How does a small protein grip a surface that is part bare backbone and part grease? This site on bacterioferritin, an iron-storage protein, from a Clostridia bacterium, offers a strand edge with hydrogen bonds to satisfy, beside helices that mix hydrophobic and polar side chains.

Here is the target: MQGSPKLIEALNALLADELAAINQYIVHAEMCEDWGYGKLHKSFEKRAIREMIHAEKLIGRILFLGGTPIVSNLGEIHIGSTVPKQLEYDREAEERAIKAYNDAIVLASEERDYATRDMLQDILNDEDEHLDELEEMLDQIEQMTLPMFLATQVE

And here is our starting minibinder: DDNDITVVFDRYEKDGKTRLRLDIYGSPDNLHLLKKFIDIMSKRTNSRVISIEKEDEKLRVILEEKD

Predicted starting complex, target first:
């Protein structure tokens, strides 16, 4: 099937963001493991795996539409030196992703590509869930203090 | 915070091997985070550091896939 050049370009932009997020979340996961925060390690690692699934879906859709997946542009990542900074950078990455997925959903609808729109909606819903989890952890840090929060994250 | 880093990176091919160019911005005083980040990326990509160059406000690190 031949997709519009605009839609393929938008899907490749989302793919670049997903690849950046994978690296950022893995680095944060490994830093938390090094610090001994096993629950945070698992949470970040699970999210990196979910972003890998998002990237796989985007690649598959780009190929179906007759496009070429671009995997060489890995983008920009932000590495927090502390857990609150890691959560804040990840929250900001999710907020940017949610905006980009909403924009791509509009474009897919304008192109009458409802199969792409549905796939993007499923990913967007997963990004919303991740944002909610990040905001919950940031709220917990504010309410119980960082040392208390970190104590709950030791496995 | 001043100890955080921002990384811009690209993947490219040279002489049949995959390379990663890491342009690292951030406080030079956080050598532990910098070393940890480079170690994580080297392990993740099965690569070795082949160059490190300081340029103005960034550190450019090149990783090349192992044989």
């Amino acid at each position: 099937m031949q997709g519009s050049p605009k839609l393929i370009e938008a899907l490749n932009a989302l793919l670049a963001d997903e690849l950046a997020a994978i690296n950022q979340y893995i680095v944060h996961a490994e830093m938390c493991e090094d610090w001994g925060y096993g629950k945070l390690h698992k949470s970040f690692e699970k999210r990196a795996i979910r972003e890998m699934i998002h990237a796989e879906k985007l690649i598959g859709r780009i190929l179906f539409l007759g496009g070429t997946p671009i995997v060489s542009n890995l983008g920009e990542i932000h590495i927090g030196s502390t857990v609150p900074k890691q959560l804040e950078y990840d929250r900001e990455a999710e907020e940017r992703a949610i905006k980009a997925y909403n924009d791509a959903i509009v474009l897919a609808s304008e192109e009458r590509d409802y199969a792409t729109r549905d796939m993007l909606q499923d990913i967007l819903n997963d990004e919303d869930e991740h944002l909610d989890e990040l905001e919950e952890m940031l709220d917990q840090i504010e309410q119980m203090t960082l040392p208390m929060f970190l104590a709950t994250q030791v496995e | 915070d001043d100890n955080d880093i921002t990384v811009v990176f690209d993947r490219y091919e040279k002489d049949g091997k995959t390379r990663l160019r890491l342009d690292i911005y951030g406080s030079p005083d956080n050598l532990h985070l910098l070393k940890k980040f480079i170690d994580i990326m080297s392990k993740r990509t099965n690569s070795r550091v082949i160059s490190i160059e300081k340029e103005d406000e960034k550190l450019r690190v090149i990783l090349e896939e192992k044989d």

Structures and outcomes alike are computed, with a model's rating of the interface, rather than an experiment, deciding each verdict.

The binder's first strand pairs with the target's backbone at S72, G75, I77 and I79, while its first helix lies across target I26, V27, E30, M31 and D34. Mutations are always in the binder, and each variant is compared with the baseline, the best design so far.

We begin with D10E and L20E. D10 grazes target S72, N73 and L74, and L20, on the second strand, grazes L74. The modelled interface is essentially unchanged. E10 brushes only S72 and E20 brushes L74, so both positions probably contribute little.

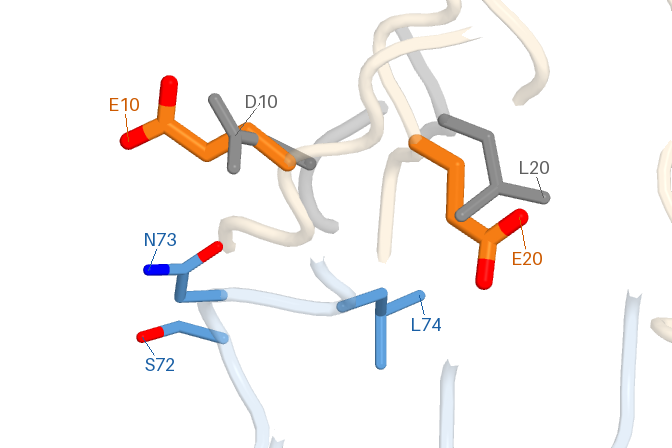
D10E and L20E near target S72, N73 and L74, with old side chains gray, new ones orange and target residues blue. Here and below, any dashes link polar atoms that lie close in one sampled model; some don't hold up in repeat predictions, and the text doesn't count them.

Now take V8A with F9Y, on the first strand. V8 rests on target E76; F9 packs against N23, L74 and I77 and pairs with the G75 backbone. This variant scores level with the baseline. A8 makes only glancing contact, while Y9 hydrogen-bonds to N23 and keeps L74 and G75 but gives up I77. A polar gain may offset the lost packing.

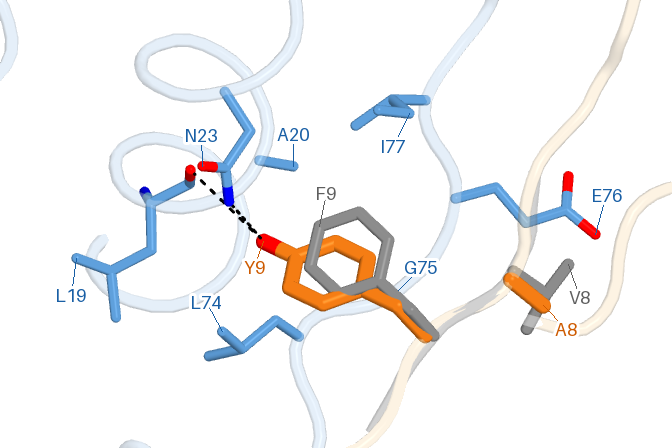
F9Y and V8A beside target N23, L74, G75, E76 and I77.

Next come D1M and V7G. The terminal D1 leans on target K85, and V7 both pairs with and packs against I77. The modelled interface deteriorates. M1 finds no lasting contact, and G7 keeps only its backbone bond. Binder F9 gains a backbone bond to L74, but I5 loses its packing on I79. Glycine removes hydrophobic surface and favors strands poorly, a plausible cause, though D1M may contribute.

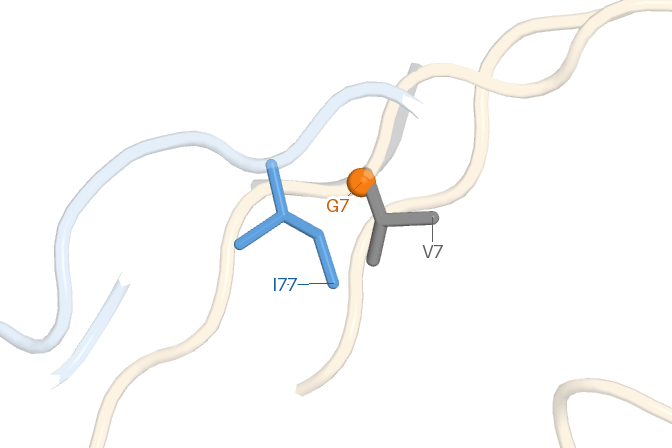
V7G opposite target I77.

On the helix, K36L replaces a lysine that forms a salt bridge with target D34. The predicted binder is neither better nor poorer. L36 packs on M31 and D34, so hydrophobic contact apparently can stand in for the charge pair.

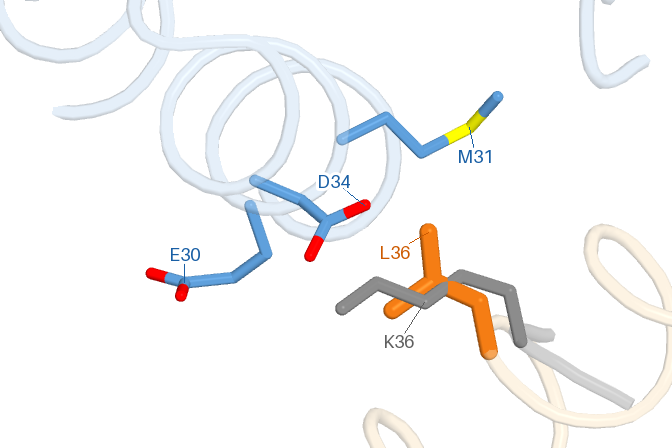
K36L near target E30, M31 and D34.

What about I5K with L33Y? I5 pairs with and packs on target I79, and L33, on the helix, sits against M31, I79 and S81. The variant is expected to be a weaker binder. The model cannot place it reliably, leaving no new contacts to read. A charge and a bulky ring may both crowd hydrophobic I79, but we cannot separate them.

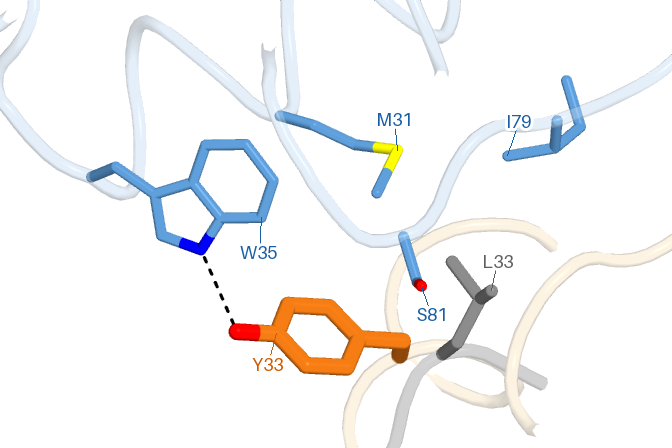
L33Y with target M31, W35, I79 and S81.

Consider D4T and T6Q. D4, in the loop before the strand, hydrogen-bonds to target Y89 and to both backbone and side chain of S81. T6 packs on E76 and H78, hydrogen-bonding to the latter. This pair scores far below the baseline. Its placement is uncertain, so I can only suggest that these short polar side chains help fix the strand's position.

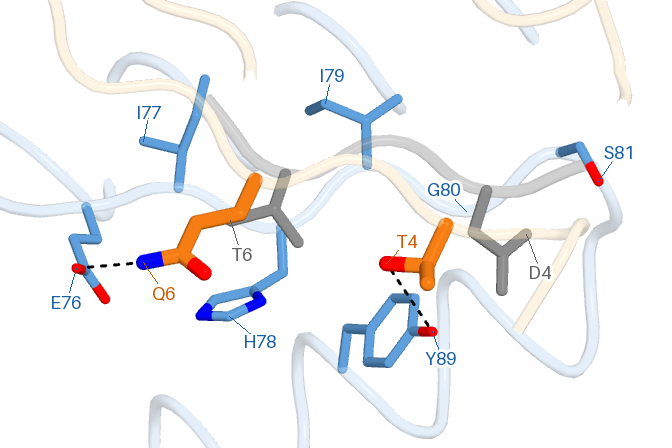
D4T and T6Q with target E76, H78, S81 and Y89.

F9M changes the ring that lies against target N23, L74 and I77. The modelled interface improves greatly, and this becomes the baseline. M9 keeps all that packing and the G75 pairing, and adds a backbone hydrogen bond to L74. Flexible methionine probably fills the space while letting the strands settle together.

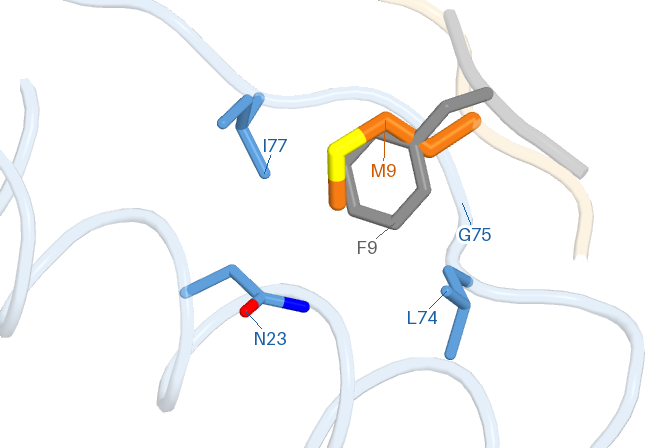
F9M among target N23, L74, G75 and I77.

With M9 in place, we turn to D10V and K36Y, replacing the aspartate that skims target S72 through L74 and the lysine paired with D34. The result is a poorer predicted binder. V10 just reaches S72, while Y36 packs on and hydrogen-bonds to D34. Tyrosine has neither lysine's charge nor leucine's contact with M31, which may matter, but valine could equally be responsible.

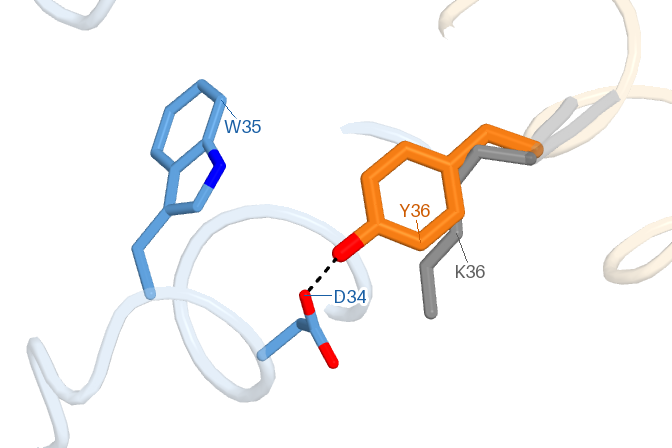
K36Y beside target D34 and W35.

D4E adds one methylene to the aspartate that now packs on target G80 and Y89 and hydrogen-bonds to S81 and Y89. The modelled interface deteriorates sharply. E4 adds packing on K85 and still bonds to S81, but loses the hydrogen bonds to the S81 backbone and Y89. The charge is identical, so reach is the likely issue.

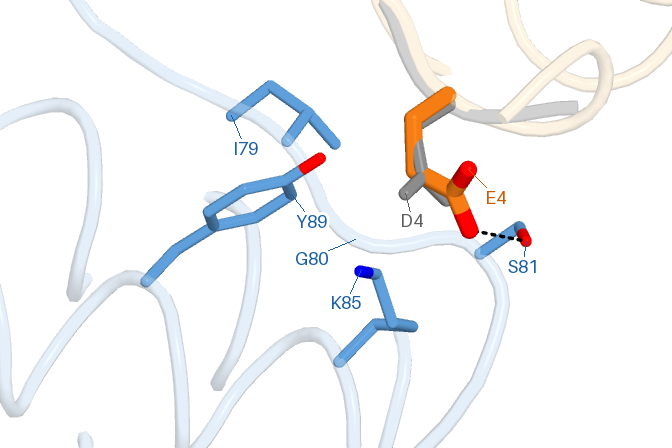
D4E with target G80, S81, K85 and Y89.

Now I5V comes with R44F. I5 lies on target I79, while R44, on the helix, hydrogen-bonds to N23 and packs on I26. We get a much poorer predicted binder. V5 keeps its contacts; F44 packs on I26 and M52 without the N23 bond. That loss or valine's smaller bulk could matter, but the contacts leave the size of the drop unexplained.

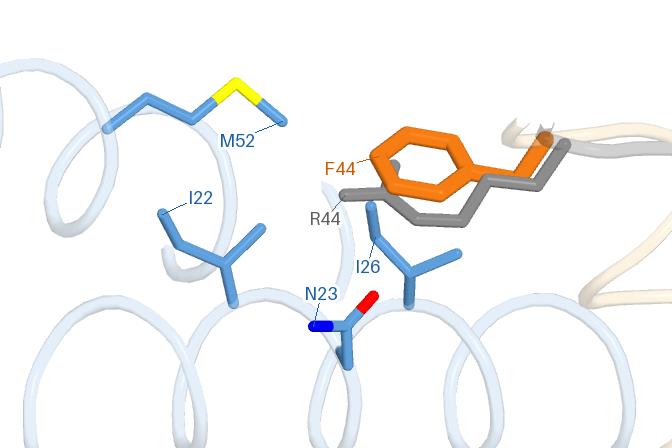
R44F near target I22, N23, I26 and M52.

Take M9Q with L33Y. M9 packs on target N23, L74 and I77, and L33 now touches M31 and S81. The variant scores below the baseline. Q9 hydrogen-bonds to N23 and the G75 backbone and still packs on L74 and I77, but the backbone-to-backbone pairing disappears. Y33 keeps leucine's partners, while binder D4 and V8 lose packing on G80 and E76. Looser strand pairing is a reasonable suspect, though tyrosine may share the blame.

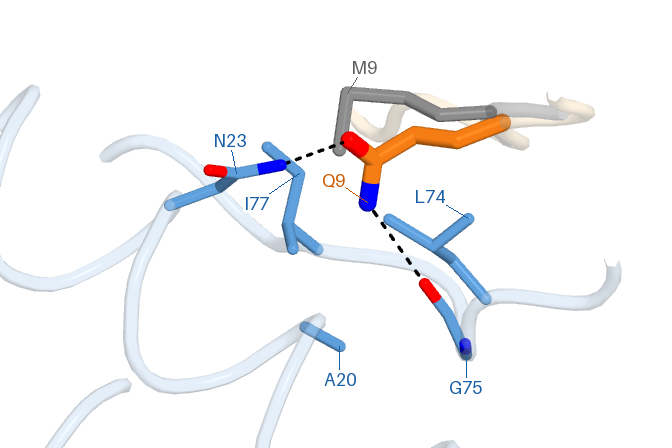
M9Q with target N23, L74, G75 and I77.

D4E returns alongside R11K. D4 bonds to target S81 and Y89; R11, at the strand's other end, pairs with S72 and packs on S72 and L74. This is expected to be a far weaker binder. E4 sheds the same bonds as before, and K11 loses only its packing on S72. D4E alone suffices for such a drop, so we learn little about lysine.

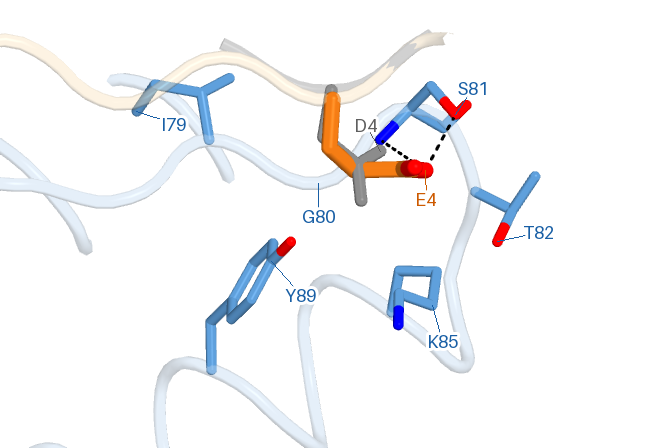
D4E beside target G80, S81, K85 and Y89.

K36L with R44H replaces the helix residues that bond to target D34 and N23. The modelled interface holds steady. L36 again packs on M31 and D34, and H44 touches only I26. Neither the salt bridge nor position 44's hydrogen bond appears essential.

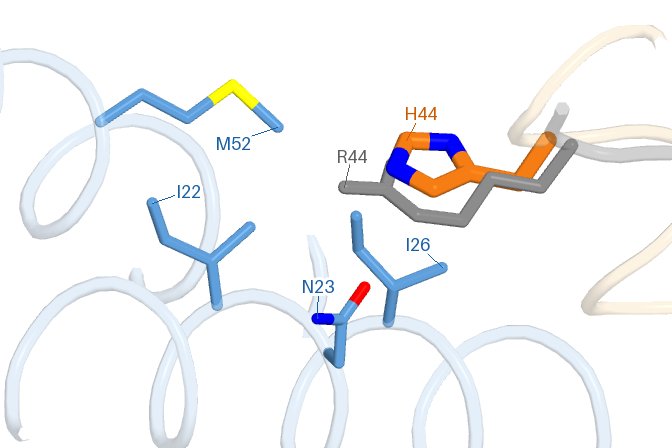
R44H with target I22, N23, I26 and M52.

Next are D10N and R44W. D10 lies at the fringe near target S72, and R44 contacts N23 and I26. The variant scores above the baseline and replaces it, so both mutations carry forward. N10 remains peripheral. W44 packs on I26 and M52 while its ring NH can supply the bond to N23, and binder M41 gains contact with V27. Combining broad packing with a donor probably helps, although neither mutation is tested alone.

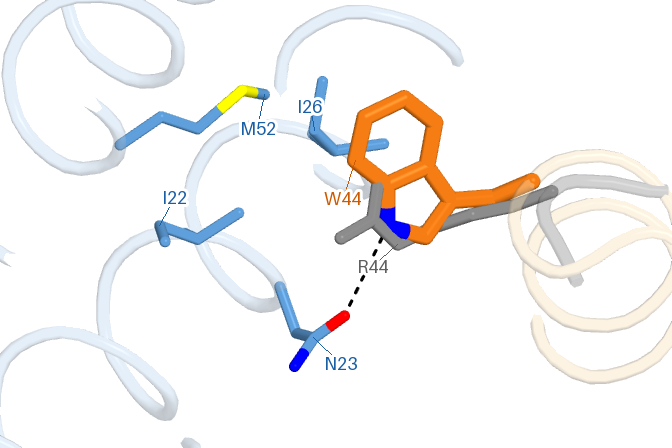
R44W against target I22, N23, I26 and M52.

M9F and N10D restore two starting residues. M9 pairs with target L74 and G75, and N10 skims S72 and N73. The variant falls far below the baseline. F9 keeps the side-chain packing but loses the L74 backbone bond, while D10 stays marginal. This mirrors F9M, pointing mainly to position 9.

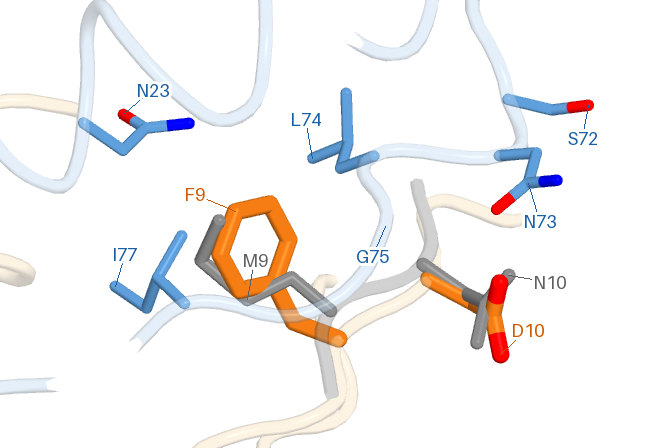
M9F and N10D along target N23, S72, N73, L74, G75 and I77.

N30A and L31A sit where the binder's loop enters its helix, and neither old residue touches the target consistently. The outcome is a better predicted binder, our new baseline. The alanines make no steady contact either, but binder L33 regains packing on target I79. Perhaps the helix seats differently; the contacts offer no firm explanation.

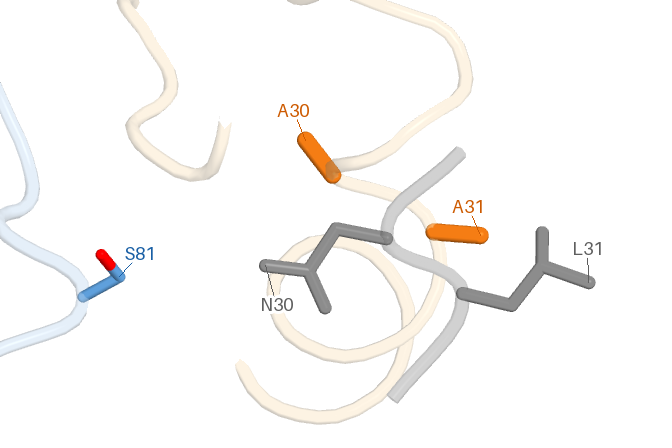
N30A and L31A with target S81.

N3Y changes a loop residue that only grazes target S81. The modelled interface deteriorates. Y3 packs on H78 and Y89 and hydrogen-bonds to E92, but its neighbor D4 rearranges. D4 gains S81 packing, a K85 salt bridge and a backbone bond to Y89, while losing its original bond and packing with Y89. Binder L33 also loses I79. The new contacts apparently cannot repay that disturbance.

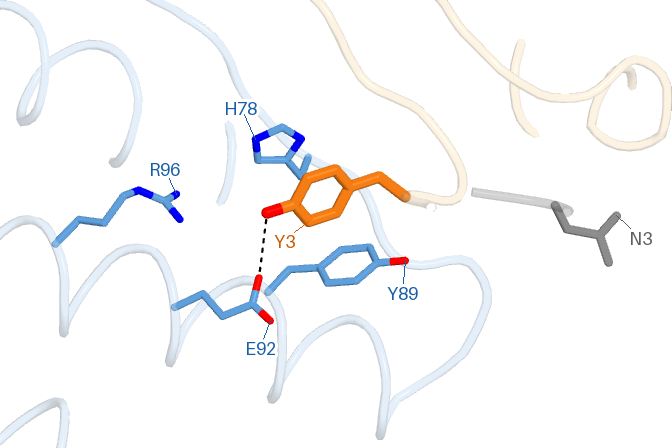
N3Y, with the old binder laid onto the new pose, near target H78, Y89, E92 and R96.

The best design therefore carries F9M, D10N, N30A, L31A and R44W. It has a confidently modelled interface and is expected to be a far stronger binder than the start.

Its sequence is: DDNDITVVMNRYEKDGKTRLRLDIYGSPDAAHLLKKFIDIMSKWTNSRVISIEKEDEKLRVILEEKD

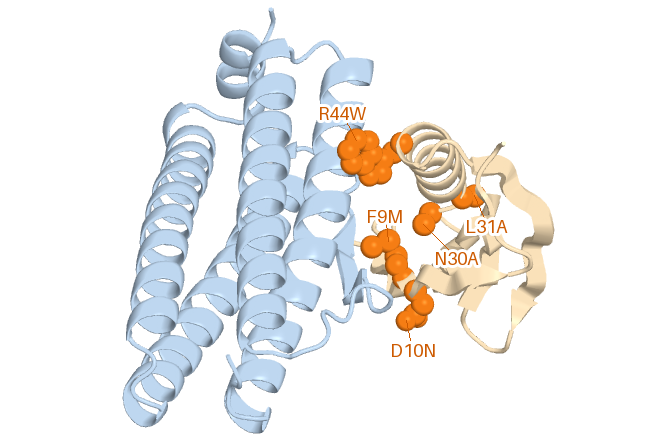
The final complex, target pale blue and binder pale orange, with side chains that differ from the start as orange spheres.

So what does this target want? The predictions favor a binder strand paired along target S72 through I79. The clearest preferences are aspartate at binder position 4, sized to bond with target S81 and Y89, and methionine at position 9, packing on N23, L74 and I77 while permitting close backbone pairing. Between them, the favored designs keep hydrophobic I5 and V7 against target I79 and I77, and T6 against H78, though these are only changed in pairs.

On the binder's helix, L33, F37, I40 and M41 cover the patch around target V27, M31 and I79. Tryptophan looks best at 44, where it reaches I26, M52 and N23. Position 36 accepts lysine or leucine, and the alanines at 30 and 31 seem to help indirectly.

The predictions argue against glutamate at 4, phenylalanine at 9 and tyrosine at 3. Less certainly, they discourage glycine at 7, lysine at 5, glutamine at 9 and tyrosine at 33. Here, extra contacts appear worthwhile only when the strand pairing and the aspartate's hydrogen bonds survive.